The target is a macroglobulin domain-containing protein: MYEESYLKSELAPGSNSKKMFVDALDVVTSYKDKQQHLKLAVSVSDLAGYPVFETGVELVIDSPDGTKFSLKGETDPFGIAYFELKNIRRGRWEVVVFNVDHPDYKCATAEGCKSWSIKYV

The starting nanobody, numbered sequentially along its chain: QVQLQESGGGLVQAGGSLRLSCAASGRKSEIPAAGWFRQAPGKEREFVAAISDNVDFRKYVDSVKGRFTISRDNSKNTVYLEMNSLKPEDTAVYYCGADEMTDDSDLYVEYSMYWGQGTQVTVSS

Structure prediction before any mutation:
């Protein structure tokens, strides 16, 4: 069912609508169909806790074999962008929020949109 | 198609409590997040709370932190909003929303947002 465009235009801006920050970077493993997956979520909010919808999020992933690559996504009406890496190998995974971009918001501080996580699989 | 049915609204005195429920049916794929928005008369719909099934994360607008708790019962395919210490400014129609995955062939997840019909919460002074 499709009503996304109405809700995007009707969402209230936050009280400090020009400032945003990453309030969570969560990384969990998921086992499905005999394979390990890495599920990731990035939550973006304004200073009053309102979601920042349609925010571009770029992650940089460092895999156990030394390969680096990026993932790009966009926040939903809850201000959350979701990512999934399927069929991952065991070892050390590093996830860095590399860039957070929105035409109407700027990061509240240099560190406010920076986040990183290390997950051993 | 995901269909969402809210219940649990009503009239309550300030300081009281209510528990809203949102039952999902027709689920076709994973729903990485579900939550609540509210709309008071003459105002735009605003975010209240969300819970992410993907990474077990809960998010609240600052005005309800410490008073509202969002939770999920996967066995009943239901999301709850427990509202305590209710204030007259909490008076609104509360809408349940769910974000269902529609395409995950790329390195990022695409989804569609679905909404319920809303349930009225009225907090008298």
């Amino acid at each position: 069912m499709y009503e996304e465009s109405y809700l995007k235009s009707e969402l209230a801006p936050g009280s400090n609508s020009k400032k945003m920050f990453v309030d969570a970077l969560d990384v969990v493993t998921s086992y499905k169909d005999k394979q390990q997956h890495l599920k990731l979520a990035v939550s973006v909010s304004d200073l009053a806790g309102y979601p920042v919808f349609e925010t571009g999020v770029e992650l940089v992933i460092d895999s156990p074999d030394g390969t680096k690559f990026s993932l790009k996504g966009e926040t939903d009406p809850f201000g959350i962008a979701y990512f999934e890496l399927k069929n991952i190998r065991r070892g050390r995974w590093e996830v860095v929020v590399f860039n957070v971009d929105h035409p109407d918001y700027k990061c509240a501080t240099a560190e406010g949109c920076k986040s990183w996580s290390i997950k051993y699989v | 198609q995901v269909q969402l049915q809210e219940s649990g609204g009503g009239l309550v005195q300030a300081g009281g409590s209510l528990r809203l429920s949102c039952a999902a049916s027709g689920r076709k794929s994973e729903i990485p997040a579900a939550g609540w928005f509210r709309q008071a008369p003459g105002k735009e719909r605003e975010f209240v709370a969300a819970i992410s099934d993907n990474v077990d994360f809960r998010k609240y607008v600052d005005s309800v932190k410490g008073r509202f708790t969002i939770s999920r019962d996967n066995s009943k395919n239901t999301v709850y909003l427990e509202m305590n210490s209710l204030k007259p400014e909490d008076t609104a129609v509360y809408y349940c929303g769910a974000d269902e995955m529609t395409d995950d062939s790329d390195l990022y997840v695409e989804y569609s947002m679905y909404w319920g019909q809303g349930t009225q919460v009225t907090v008298s002074s």

All structures and binding outcomes here are predicted, not measured.

The first variant changes K to W at position 59, in CDR2, and is predicted to bind far less strongly than the starting design, our initial reference. The lysine hydrogen-bonds to the target's S43 and S45 and the backbone of V44 and F78, and rests against P51. Tryptophan yields no reliable complex, perhaps because it cannot reproduce that network.

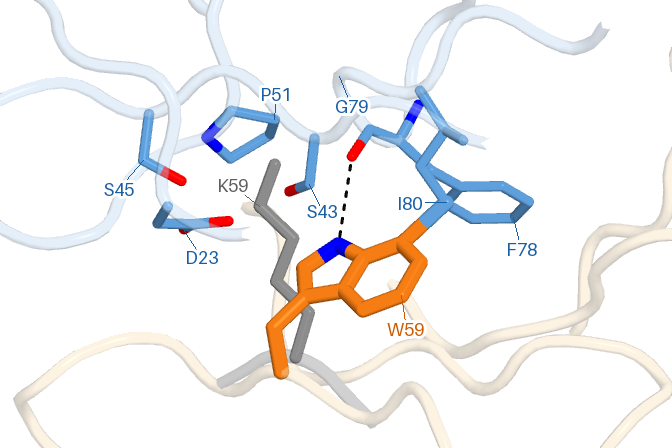
K to W at position 59 near target S43, S45 and F78, with the old side chain gray, the new one orange and target residues blue. Each close-up shows one of several predicted models, with close polar atoms joined by dashes; the text goes by what most predictions agree on, which may be fewer bonds.

With K to F at position 59, the modelled binder engages the target far more weakly than the reference does. Again no trustworthy pose emerges. A phenyl ring cannot donate the lysine's hydrogen bonds, so this site probably needs polarity more than bulk.

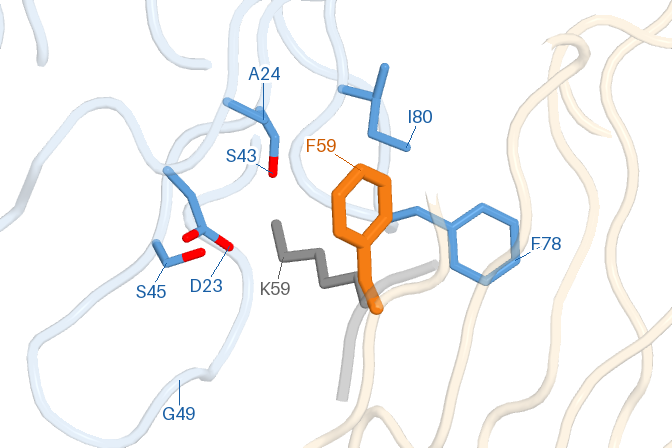
K to F at position 59, near target S43, S45 and F78.

Changing Y to W at position 111, in CDR3, helps predicted binding, and this variant becomes the reference. The tyrosine hydrogen-bonds to the target backbone at E74 and D76 and lies against D76 and Y82. Tryptophan keeps that packing and reaches F53 and P77, suggesting that its larger ring covers this partly nonpolar patch better.

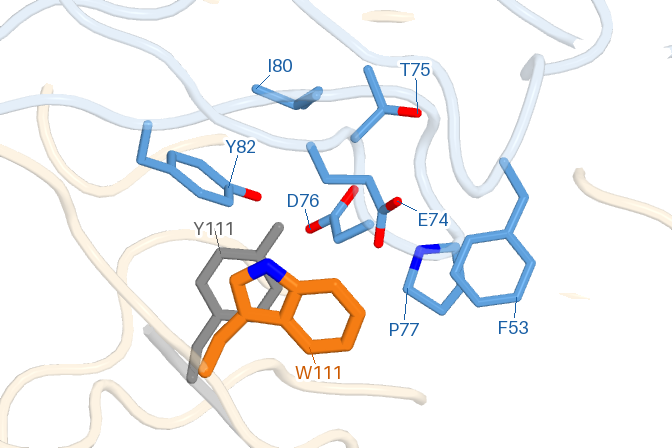
Y to W at position 111, near target F53, D76, P77 and Y82.

A variant combining A to R at position 34, D to Q at position 53 and V to L at position 109 is predicted to bind far less strongly than the reference. Position 34 still only grazes target F78. Q53 trades a salt bridge with target K39 for contact with Y82, while L109 loses the valine's backbone hydrogen bond to target Y82 and its packing on Y82 and F83. Either loss could contribute.

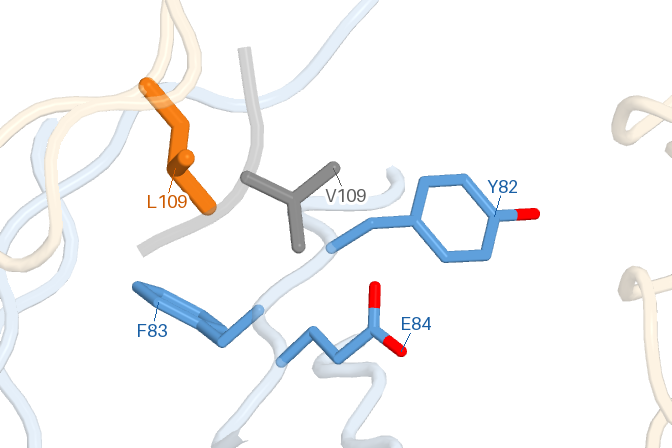
V to L at position 109, near target Y82, F83 and E84, with the old binder overlaid on the new pose.

With A to K at position 50, D to Y at position 53 and D to L at position 99, computed engagement is far weaker than the reference's. L99 packs against target D76, F78 and Y82 but loses the hydrogen bond to Y82, and Y53 forfeits the salt bridge to target K39. K50 bonds to target S43 while the binder's K59 lets go of it, so the lysines may compete.

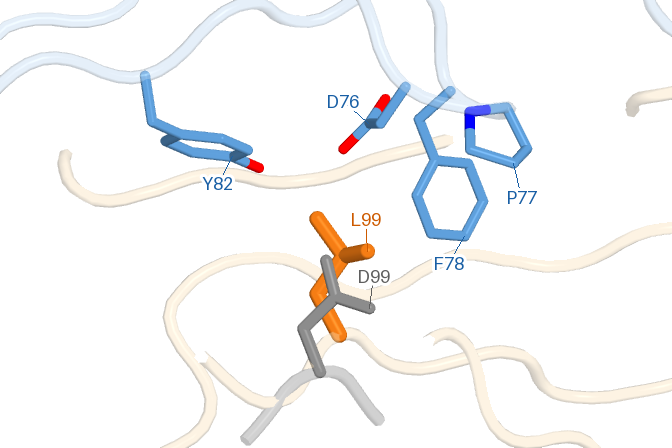
D to L at position 99, near target D76, F78 and Y82.

Together, S to L at position 52, D to S at position 99 and V to Y at position 109 improve predicted binding, and all enter the reference. L52 meets target D26 and I80, where serine has no lasting contact. S99 replaces a like-charge approach to target D76 with a hydrogen bond. Y109 lies across target L71, F83 and E84, its backbone pairing with K72 instead of Y82. Relieved repulsion and added packing are both plausible causes.

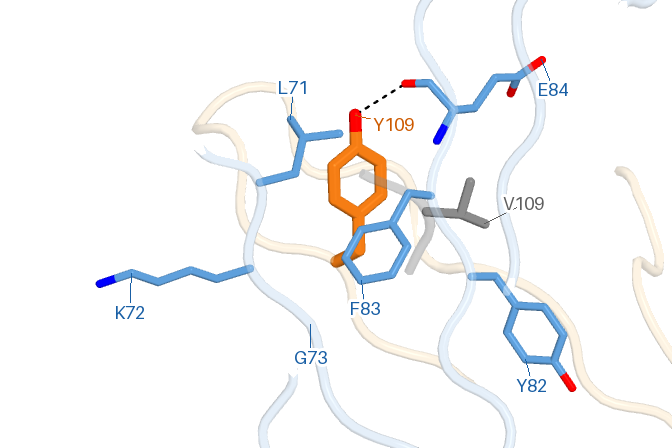
V to Y at position 109, near target L71, K72, F83 and E84, with the old binder overlaid on the new pose.

The next variant carries F to T at position 57, S to K at position 99 and Y to I at position 108, and is expected to bind far less strongly than the reference. T57 hydrogen-bonds to target D26 but gives up the ring's packing on A24, D26 and S43. Position 108 shifts from target K72 to E84 and K86. K99 forms a salt bridge with target D76, which evidently cannot rescue the combination.

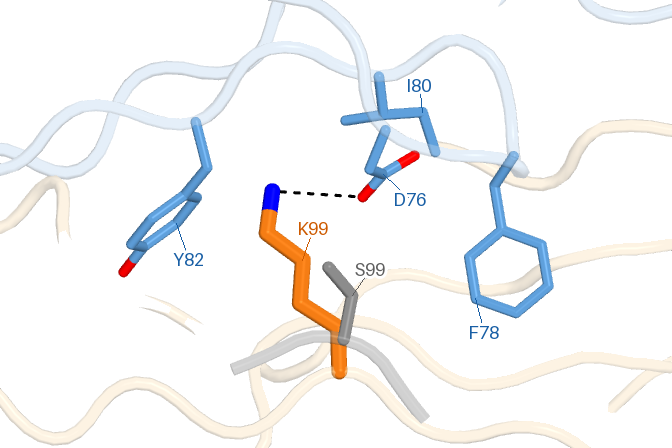
S to K at position 99, near target D76, F78 and Y82.

With M to F at position 113, the modelled binder engages the target about as strongly as the reference, which is retained. Both side chains sit against target P77 and F78, so either hydrophobic group seems to serve.

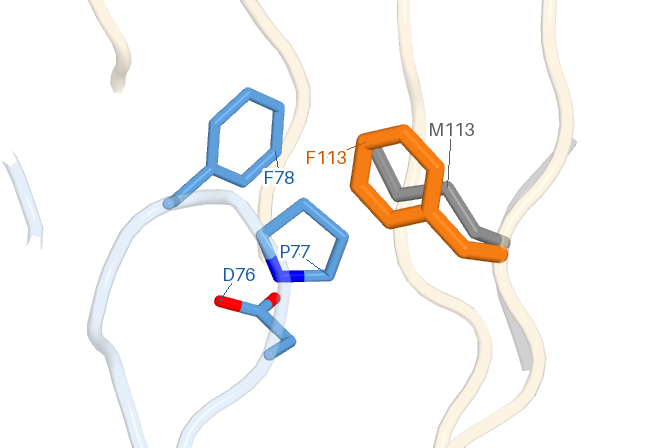
M to F at position 113, near target P77 and F78.

Combining P to Q at position 32, A to G at position 50 and L to Y at position 52 hinders predicted binding. Q32 stays against target Y82, and Y52 keeps target D26 while exchanging I80 for A41 and Y82. Glycine removes the methyl group that rests on target F78, a possible cost that this variant does not isolate.

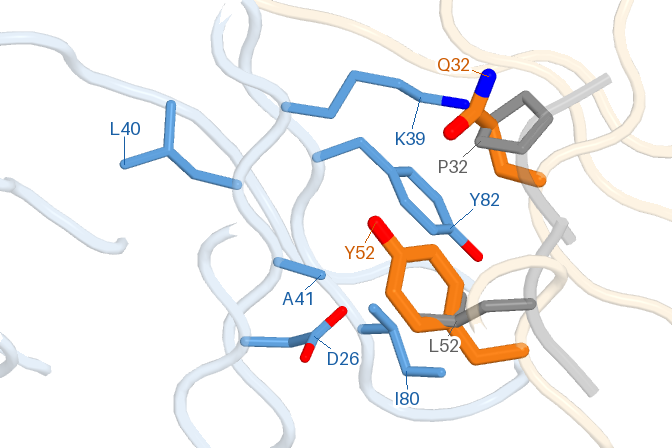
L to Y at position 52 and P to Q at position 32, near target D26, A41 and Y82.

A variant with A to K at position 34, L to A at position 52 and L to I at position 107 is predicted to bind less strongly than the reference. K34 merely brushes target F78, as alanine does, and I107 preserves the backbone bond to target K72. The clearest loss, and a plausible cause, is L52's packing on target D26 and I80.

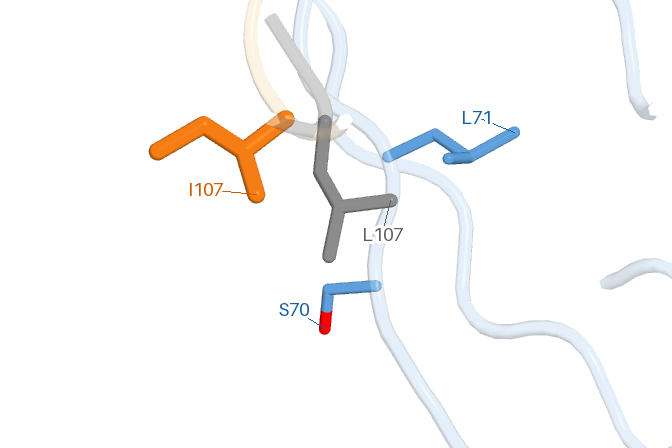
L to I at position 107, near target S70 and L71.

With P to A at position 32, L to I at position 107 and Y to Q at position 108, computed engagement roughly matches the reference, which stays. A32 still meets target Y82, I107 keeps the backbone bond to target K72, and Q108 still leans on that lysine. These contacts apparently tolerate different side chains.

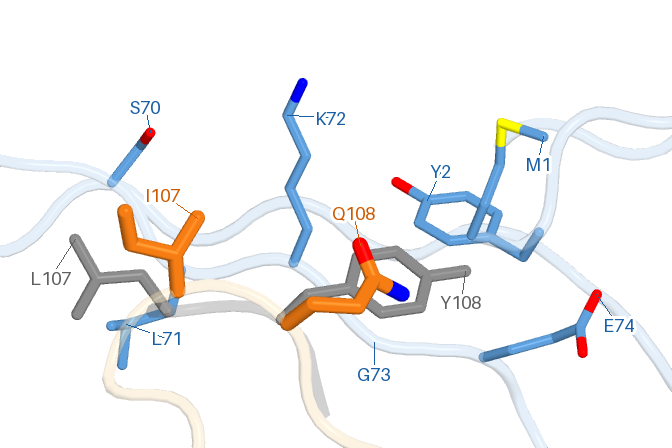
L to I at position 107 and Y to Q at position 108, near target L71 and K72.

Changing G to D at position 35, in CDR1, greatly hinders predicted binding. Glycine scarcely reaches target F78, whereas aspartate presses against it, and the binder's A33 and E46 lose their packing on target F78 and Y50, respectively. Crowding a charged group against that ring is probably costly.

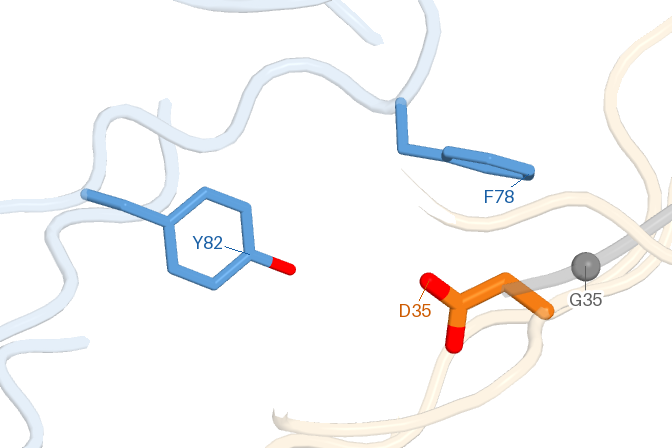
G to D at position 35, near target F78 and Y82.

The variant with E to T at position 30, P to R at position 32 and G to R at position 35 is expected to bind far less strongly than the reference. There, E30 forms salt bridges with target K32 and K39, P32 meets target Y82, and G35 lies just off target F78. The variant has no dependable pose, so lost charge pairing and crowding remain conjectures.

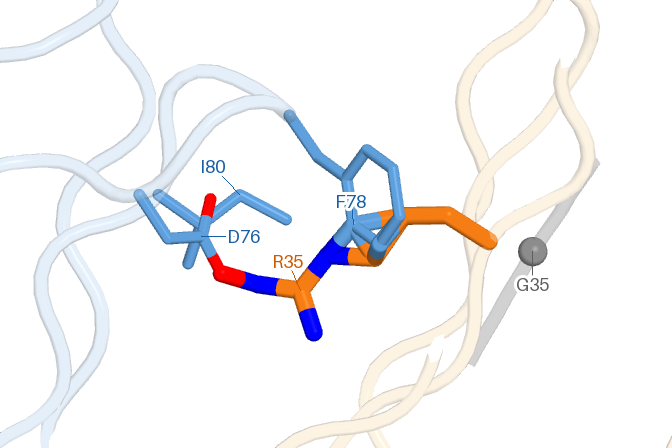
G to R at position 35, near target D76, F78 and I80.

With A to I at position 34, K to V at position 59 and Y to S at position 109, modelled engagement is far weaker than the reference's. Position 34 remains marginal to target F78. V59 loses the lysine's hydrogen bonds around target S43, and S109 bonds to the backbone of target Y82 but no longer covers L71, F83 and E84. This fits the earlier sensitivity of position 59, though the other changes may contribute.

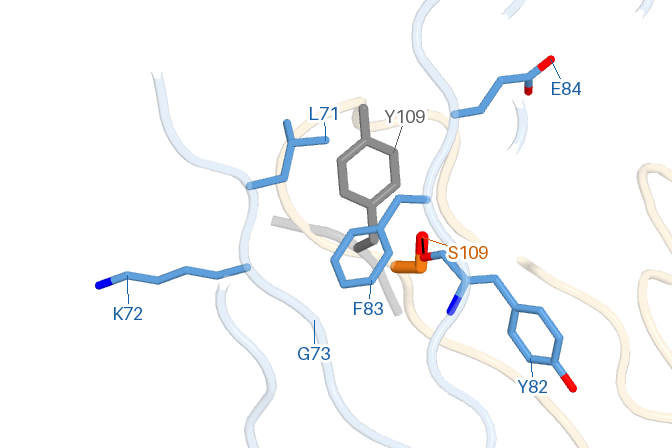
Y to S at position 109, near target L71, Y82, F83 and E84.

Together, A to M at position 34, Y to T at position 108 and M to F at position 113 help predicted binding, making this the reference. M34 still only skims target F78, T108 largely withdraws from target K72, and F113 keeps the packing on target P77 and F78. The binder's M101 gains target E84, but the contacts do not clearly explain the improvement, and F113 alone is about neutral.

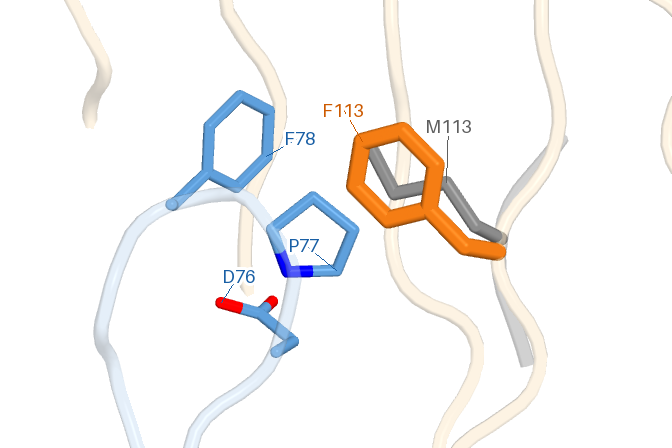
M to F at position 113, near target D76, P77 and F78.

A variant with L to A at position 107 is predicted to bind about as strongly as the reference and is not carried forward. Alanine gives up packing on target L71 and backbone pairing with K72, while the binder's W111 gains target Y82. The lost contacts may be dispensable or compensated.

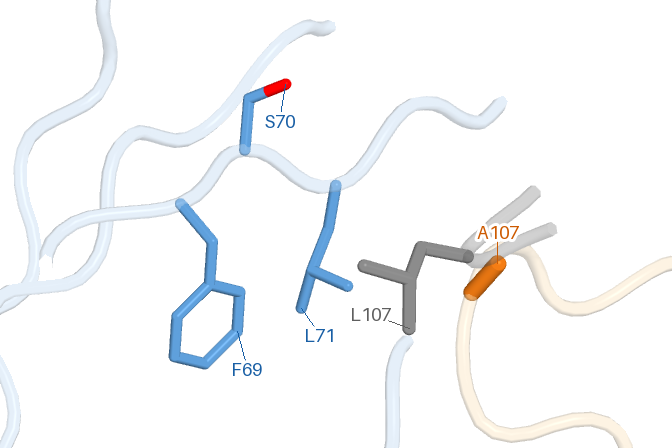
L to A at position 107, near target F69, S70 and L71.

With G to V at position 35, N to S at position 54 and G to S at position 97, computed engagement falls far below the reference's. N54 normally hydrogen-bonds to target D26 and touches V28, and both glycines lie at the edge of target F78. No credible complex emerges, so crowding near that ring is only a possibility.

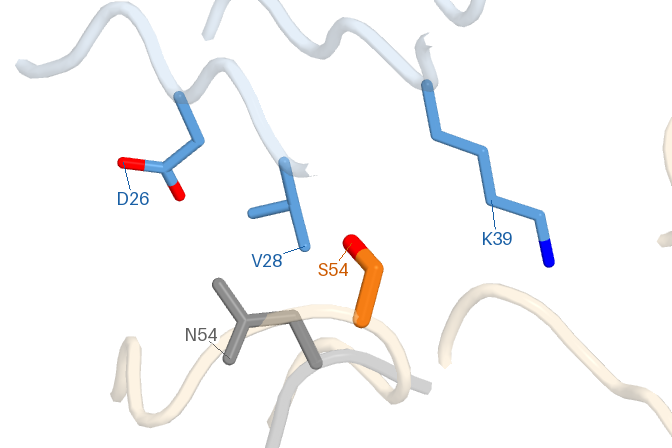
N to S at position 54, near target D26, V28 and K39.

The best design carries M34, L52, S99, T108, Y109, W111 and F113, and is predicted to bind far better than the start: QVQLQESGGGLVQAGGSLRLSCAASGRKSEIPAMGWFRQAPGKEREFVAAILDNVDFRKYVDSVKGRFTISRDNSKNTVYLEMNSLKPEDTAVYYCGASEMTDDSDLTYEWSFYWGQGTQVTVSS

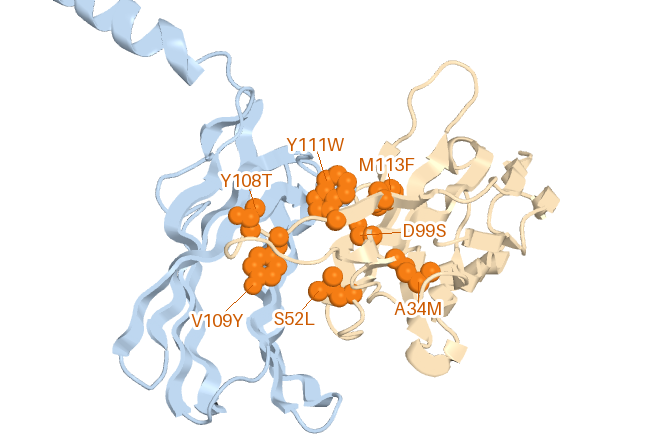
The final complex, with the target pale blue, the binder pale orange and side chains that differ from the start as orange spheres.

The predictions favor a binder that surrounds target P77 and F78 with nonpolar groups, here A33, F37, F47, A50, W111 and F113, and keeps lysine at position 59 to bond with target S43, S45 and the nearby backbone. Tryptophan at 111 is the only gain traced to a single change. In combination, they also favor leucine at 52 against target I80, a small neutral hydrogen-bonding residue at 99 beside target D76, and tyrosine at 109 across target L71, F83 and E84. The binder's E30, D53, N54 and F57 look worth keeping, although they are only changed alongside other residues, while positions 107 and 108 appear more forgiving. The predictions argue against hydrophobic replacements for K59, and against replacing G35, where every variant tried fares far worse.